Refining a minibinder against a DUF4251 domain-containing protein

The surface covered on this target, a DUF4251 domain-containing protein from Paracoccaceae, spans a helix, several strands and neighboring loops. It offers aromatic and aliphatic side chains interspersed with positive charges.

The target sequence is: MNFKKLSLISALALGLAGCNAETQQAMKDGLRSGTALERIAASGSFVVKSEQHLVERSKAQVMSALEDFSSRCLSVSVKYGRFPGDAATQIDYVPIFTNEDGTTRHVLFRKFGGHSTFVLGKGGKGFNAAVSTRIEPVNASSTKLTIAATVGLSSYVKTLVAATRGESIVCPKLP

The starting binder has 81 residues: QSDNVKLDEGFLRVKNGDERLRLFFLPQDDGTVLLEILSENGKRVIEAIKTKDDFKRVLSEQGIKEEVIDAIIRFIEKLRQ

In silico complex, binder last:
């Protein structure tokens, strides 16, 4: 333990300056982006919708299922929806749990690659939420999910809901 | 009515005559949504949209035919159901 711990601390210390700062920024961006996505959905947006699901499992069970779903399926990098032969923009998906001021969210956060100058050139941010799921206990054995999602992510949303119900899932294909 | 619009991996594939386009929606932290339009010939346009009318206007400005615009709108409305 101690000799492995010392070795891990040394390697992590070199990475922690970059990884911790980037991870901390992603968590802050995830909370802000998830809240913004909820507001867009609530405003009656044409391209972001909100839906609610009641899950007959405790918040702890839902959180555990989402942790498993996230680790199995959601830390992936994809080539951004380009035509074949075009230079691709990389998207890194980052599942983030936030819990601030008593509000728990699971956010599927997107980090556009550093080579994606066209989004930045139009004033867009390099990070945004694709889906934000607010997780609220209804009672000891049931949980309400309030999901704000960009249109086109219905397969992800269905799979996320199935996972929280303890159903067998196949990892969704992310755009 | 139209084979011109399909959902593929989170973006819309659109046929506008012989031109193939891909539409992607990028919600932003300030509450706006960026519409990215990618053409098969490599042209890229990114515009902020707020309303369905904004969306229609941007598509029209890109030379997308009215019948294709209507099909896109119907498709998105169906996705929201």
């Amino acid at each position: 333990m101690n000799f492995k711990k010392l070795s891990l601390i040394s390697a992590l210390a070199l990475g922690l300056a970059g990884c911790n700062a980037e991870t901390q920024q992603a968590m802050k961006d995830g909370l802000r982006s998830g809240t913004a996505l909820e507001r867009i959905a609530a405003s009656g947006s044409f391209v972001v919708k909100s839906e609610q699901h009641l899950v007959e499992r405790s918040k702890a069970q839902v959180m555990s299922a989402l942790e498993d779903f996230s680790s199995r399926c959601l830390s992936v990098s994809v080539k951004y929806g380009r035509f074949p032969g075009d230079a691709a923009t990389q998207i890194d998906y980052v599942p983030i749990f936030t819990n601030e001021d008593g509000t728990t969210r699971h956010v599927l956060f997107r980090k556009f690659g550093g080579h994606s100058t066209f989004v930045l050139g139009k004033g867009g941010k390099g990070f945004n939420a694709a889906v934000s799921t607010r997780i609220e206990p209804v009672n000891a054995s049931s949980t309400k999910l309030t999901i704000a999602a960009t249109v086109g992510l219905s397969s992800y949303v269905k799979t996320l809901v199935a996972a929280t119900r303890g159903e067998s899932i196949v990892c969704p294909k992310l755009p | 009515q139209s084979d011109n619009v399909k959902l593929d991996e989170g973006f819309l594939r659109v046929k506008n005559g012989d031109e193939r386009l891909r539409l992607f929606f990028l919600p932003q932290d300030d509450g706006t949504v960026l519409l990215e339009i990618l053409s098969e010939n490599g042209k890229r346009v990114i515009e902020a949209i707020k309303t369905k009318d904004d969306f229609k206007r941007v598509l029209s400005e890109q030379g997308i035919k009215e019948e294709v615009i209507d099909a896109i709108i119907r498709f998105i409305e169906k996705l929201r159901q």

All structures and outcomes here are computed rather than measured, with each effect inferred by comparing predicted interfaces. Initially, the binder's strands meet target residues including L37, V47 and F83, while its helices gather around target F46. Each round makes replacements in the incumbent, the best binder so far.

Round 1 changes L to E at position 38. The substitution is predicted to enhance affinity. On the binder's fourth strand, leucine rests against target F83, whereas glutamate forms a salt bridge with target R82. Pairing opposite charges plausibly explains the gain, and this variant becomes the incumbent.

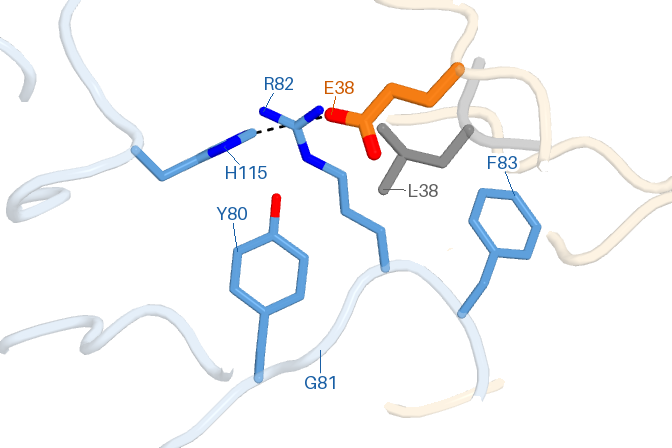
L to E at position 38 is shown near target R82 and F83, with the old side chain gray, the new one orange and target residues blue. The close-ups each come from a single predicted structure, whose polar contacts are dashed; the text counts only contacts that most of the models share.

Round 2 changes L to H at position 21, R to A at 22 and P to R at 27. The variant probably binds far less strongly, by prediction. These third-strand replacements remove the arginine that hydrogen-bonds to the backbone of target G81 and R82, and the proline touching target L37. No reliable pose emerges, so the cause stays unresolved.

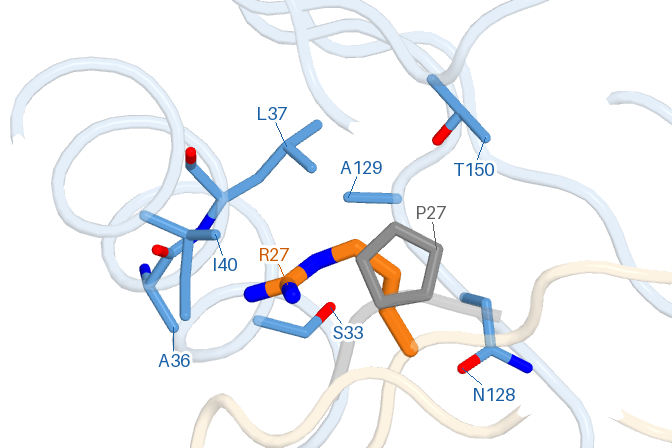
P to R at position 27 is shown with target L37, I40 and N128.

Round 3 changes E to I at position 9, F to W at 11 and E to V at 40. Together, these appear to disfavor binding in the model. Binder I9 trades a salt bridge with target K173 for nonpolar contact, W11 reaches target P175 as well as Y80, and V40 still meets target F83. Added hydrophobic contact evidently guarantees nothing.

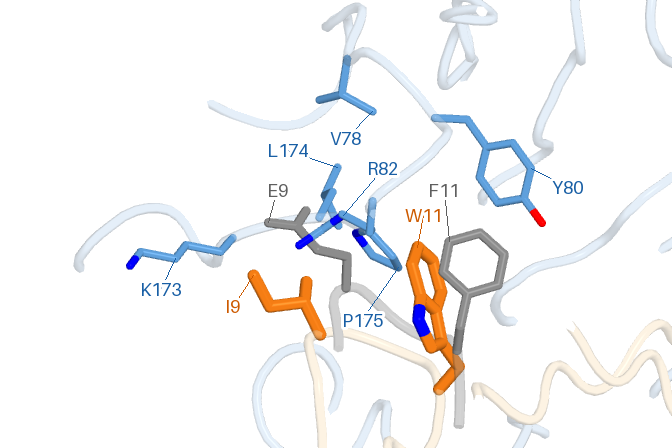
E to I at position 9 and F to W at 11 are shown with target Y80, K173 and P175.

Round 4 changes E to D at position 9, F to M at 25 and D to E at 29. The substitutions reduce predicted affinity. Binder D9 keeps its salt bridge, but M25 loses target V151. In a binder loop, the longer E29 abandons a salt bridge to target R32 and a hydrogen bond to target S33, suggesting that reach matters alongside charge.

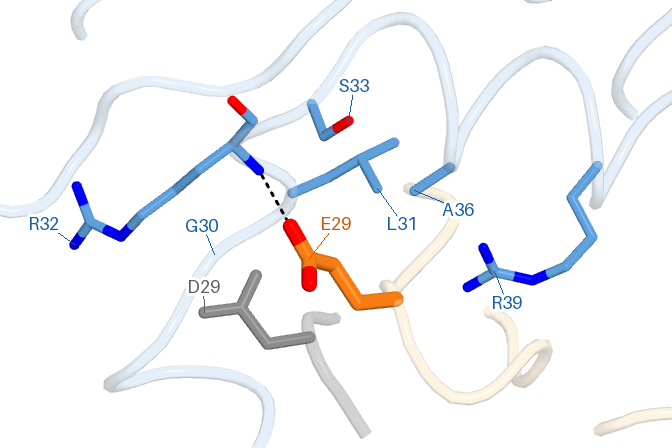
D to E at position 29 is shown near target R32, S33 and R39, with the old binder overlaid on the new pose.

Round 5 changes E to D at position 77. The variant is expected to bind about as strongly, and the incumbent stays. Shortening this second-helix side chain removes its contact with target F46, which seems dispensable.

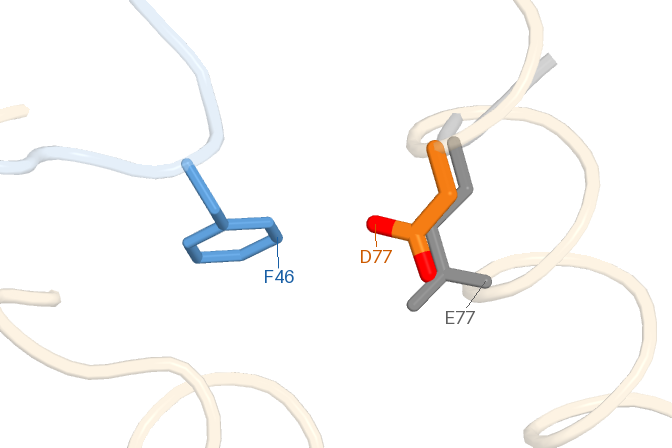
E to D at position 77 is shown beside target F46.

Round 6 changes Q to N at position 28. Taken on its own, this appears binding-neutral in the model and is not kept. Both amides only graze target A36 and I40 from the third strand, so there is probably little to lose.

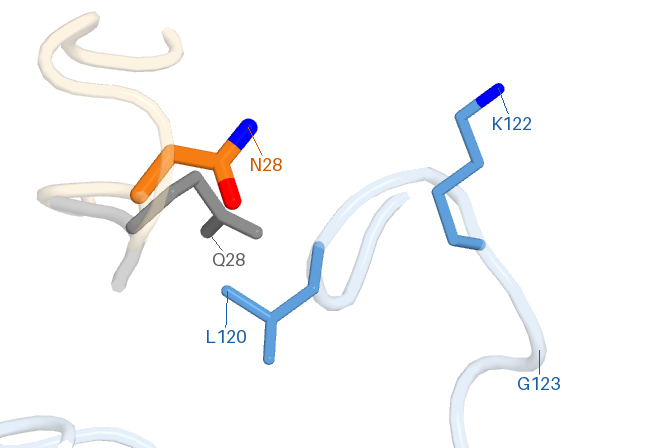
Q to N at position 28 is shown with target L120, K122 and G123.

Round 7 changes F to H at position 11, L to H at 26 and Q to M at 28. The substitutions are roughly neutral for predicted affinity and are not retained. The histidines loosen contact with target Y80 and F112, while methionine finds target L120. Losses and gains may cancel.

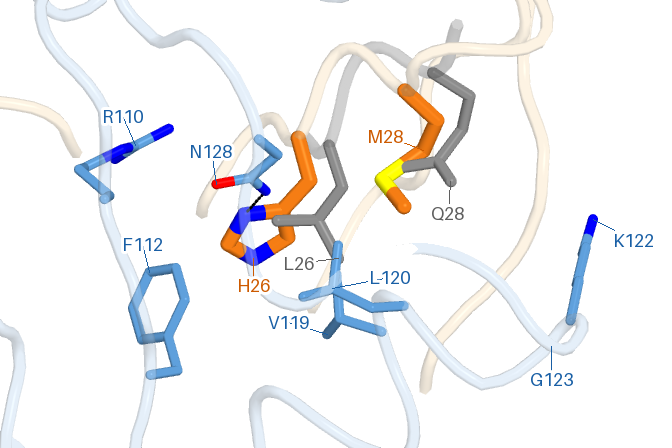
Q to M at position 28 and L to H at 26 are shown with target F112, L120 and N128.

Round 8 changes R to V at position 20, K to T at 50 and L to A at 79. The modelled variant probably binds less strongly. All three original residues only brush the target, and valine actually settles against target F83. The cost may be indirect, since binder F24 and F25 lose target F112 and V151, respectively.

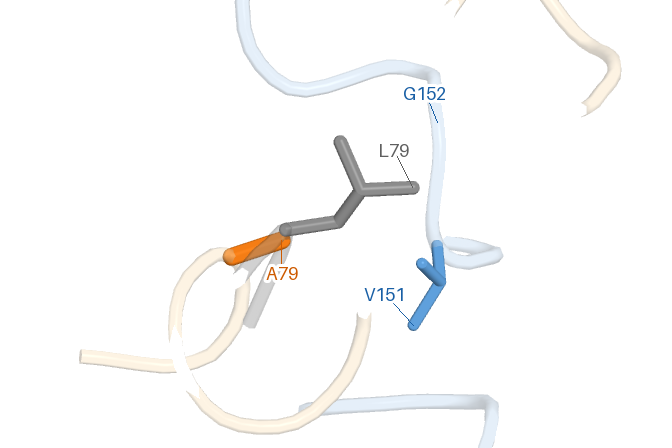
L to A at position 79 is shown beside target V151 and G152.

Round 9 changes G to Y at position 31. On its own, this appears to disfavor predicted binding greatly. Glycine, on the fourth strand, scarcely reaches target I40. Tyrosine presses against target R39 and S43 and the binder shifts, suggesting that the ring is too bulky beside this helix.

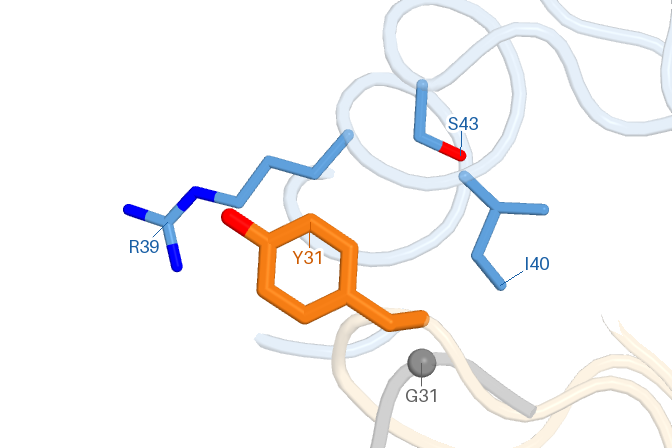
G to Y at position 31 is shown with target R39, I40 and S43.

Round 10 changes I to T at position 46. The substitution leaves computed affinity about the same, so the incumbent stands. Threonine gives up isoleucine's contact with target F118, implying that this fifth-strand contact contributes little.

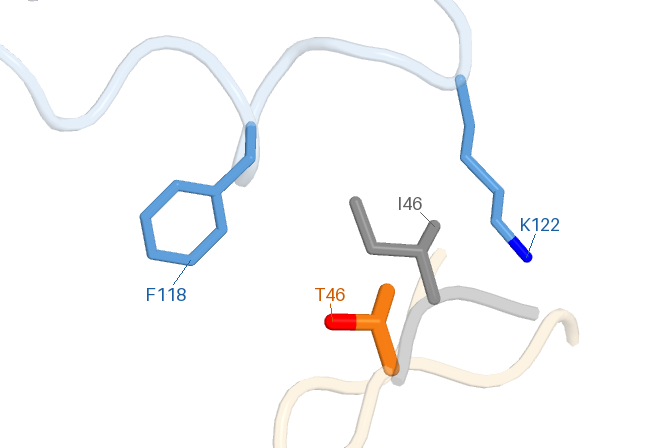
I to T at position 46 is shown with target F118 and K122.

Round 11 changes E to G at position 9, G to A at 31 and F to L at 55. The variant is predicted to bind more strongly and becomes the incumbent. Binder G9 forfeits the salt bridge to target K173, A31 meets target R39, and L55 preserves contact with target F46. Elsewhere, binder I49 gains target V47, and binder K50 hydrogen-bonds to the backbone of target S43. A methyl group may fit where tyrosine does not, but no single replacement can take the credit.

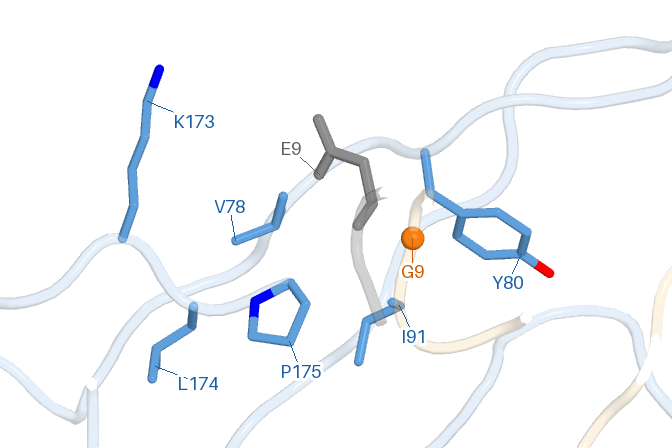
E to G at position 9 is shown with target Y80, K173 and P175.

Round 12 changes I to V at position 76. Alone, this appears binding-neutral in the prediction and is not adopted. The smaller second-helix residue keeps target F46 but loses target V151, which binder F25 picks up, perhaps in compensation.

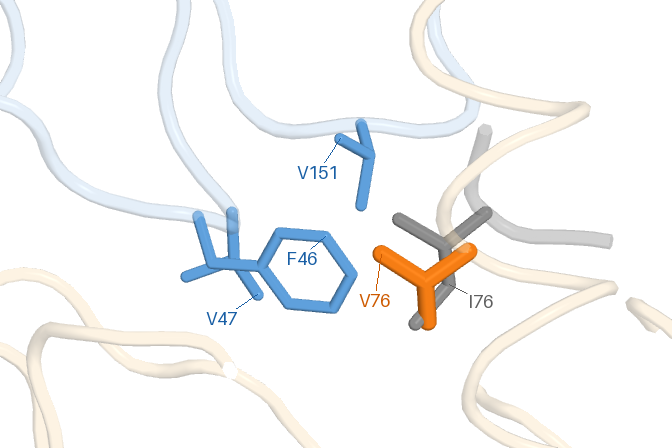
I to V at position 76 is shown with target F46, V47 and V151.

Round 13 changes I to D at position 76. The substitution sharply reduces predicted affinity. Like valine, aspartate keeps target F46 and loses V151, so that loss alone is an unlikely explanation. More plausibly, a charge is costly to strip of water in this nonpolar setting.

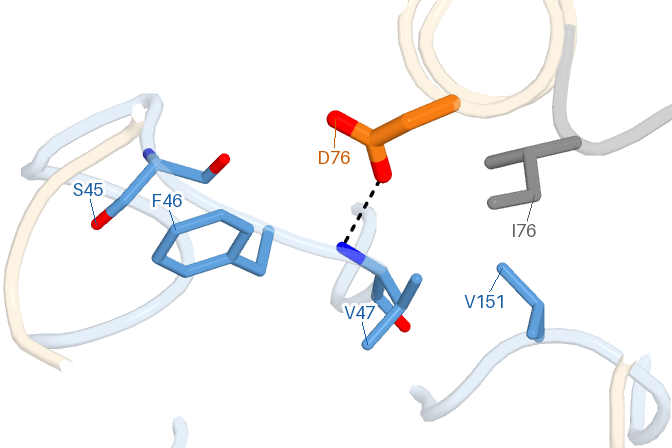
I to D at position 76 is shown with target F46, V47 and V151.

Round 14 changes D to Q at position 29, T to M at 51 and K to I at 52. The variant is expected to bind far less strongly. Binder positions 51 and 52 meet target F46 much as before, but uncharged glutamine loses the bonds to target R32 and S33, and the pose moves. Position 29 is the likeliest cause, though it is not isolated.

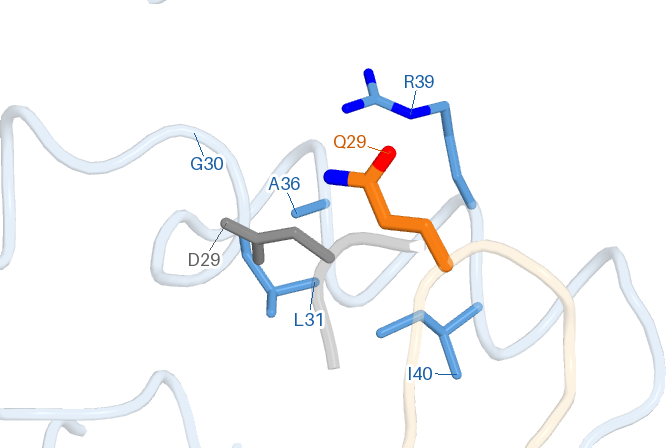
D to Q at position 29 is shown near target A36, R39 and I40, with the old binder overlaid on the new pose.

Round 15 changes Q to M at position 28, D to E at 29 and K to V at 50. Together, these appear to disfavor binding in the model. Binder M28 only skims target I40, E29 pairs with target R39 instead of R32, and V50 loses the hydrogen bond to target S43. The binder shifts, and the new salt bridge seemingly fails to repay the losses.

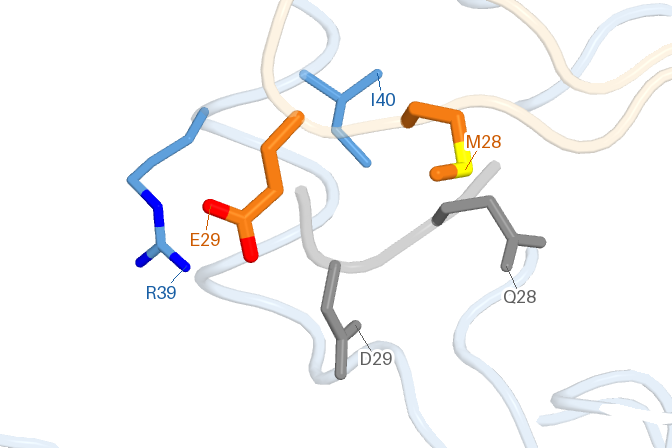
D to E at position 29 and Q to M at 28 are shown near target R39 and I40, with the old binder overlaid on the new pose.

The best design carries E to G at position 9, G to A at 31, L to E at 38 and F to L at 55. Its interface is confidently modelled, and its predicted binding is far better than at the start.

Its sequence is: QSDNVKLDGGFLRVKNGDERLRLFFLPQDDATVLLEIESENGKRVIEAIKTKDDLKRVLSEQGIKEEVIDAIIRFIEKLRQ

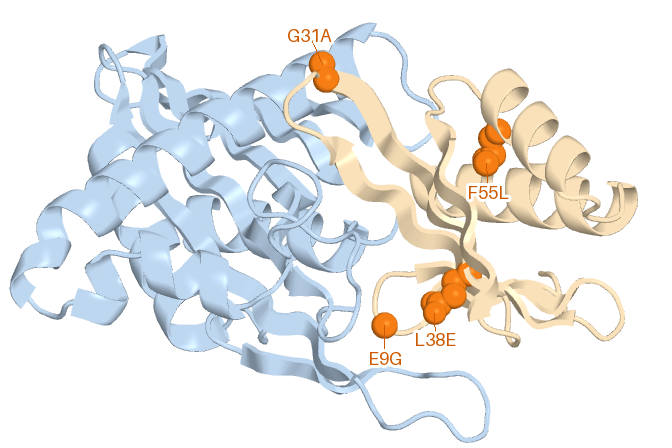
The final complex shows the target in pale blue and the binder in pale orange, with side chains that differ from the start as orange spheres.

The predictions favor nonpolar side chains at binder positions 55, 73 and 76 around target F46, with isoleucine or valine serving at 76. Along the target helix, they favor binder P27 against target L37, a short acid at 29 for target R32 and S33, a small residue at 31, and lysine at 50 for target S43, although much of this evidence comes from combined replacements. Glutamate is preferred to leucine at 38, even though it finally rests against target F83 and H115 without its earlier salt bridge. The clearest things to avoid are a bulky ring at 31 and aspartate at 76, and probably also lengthening or neutralizing the acid at 29.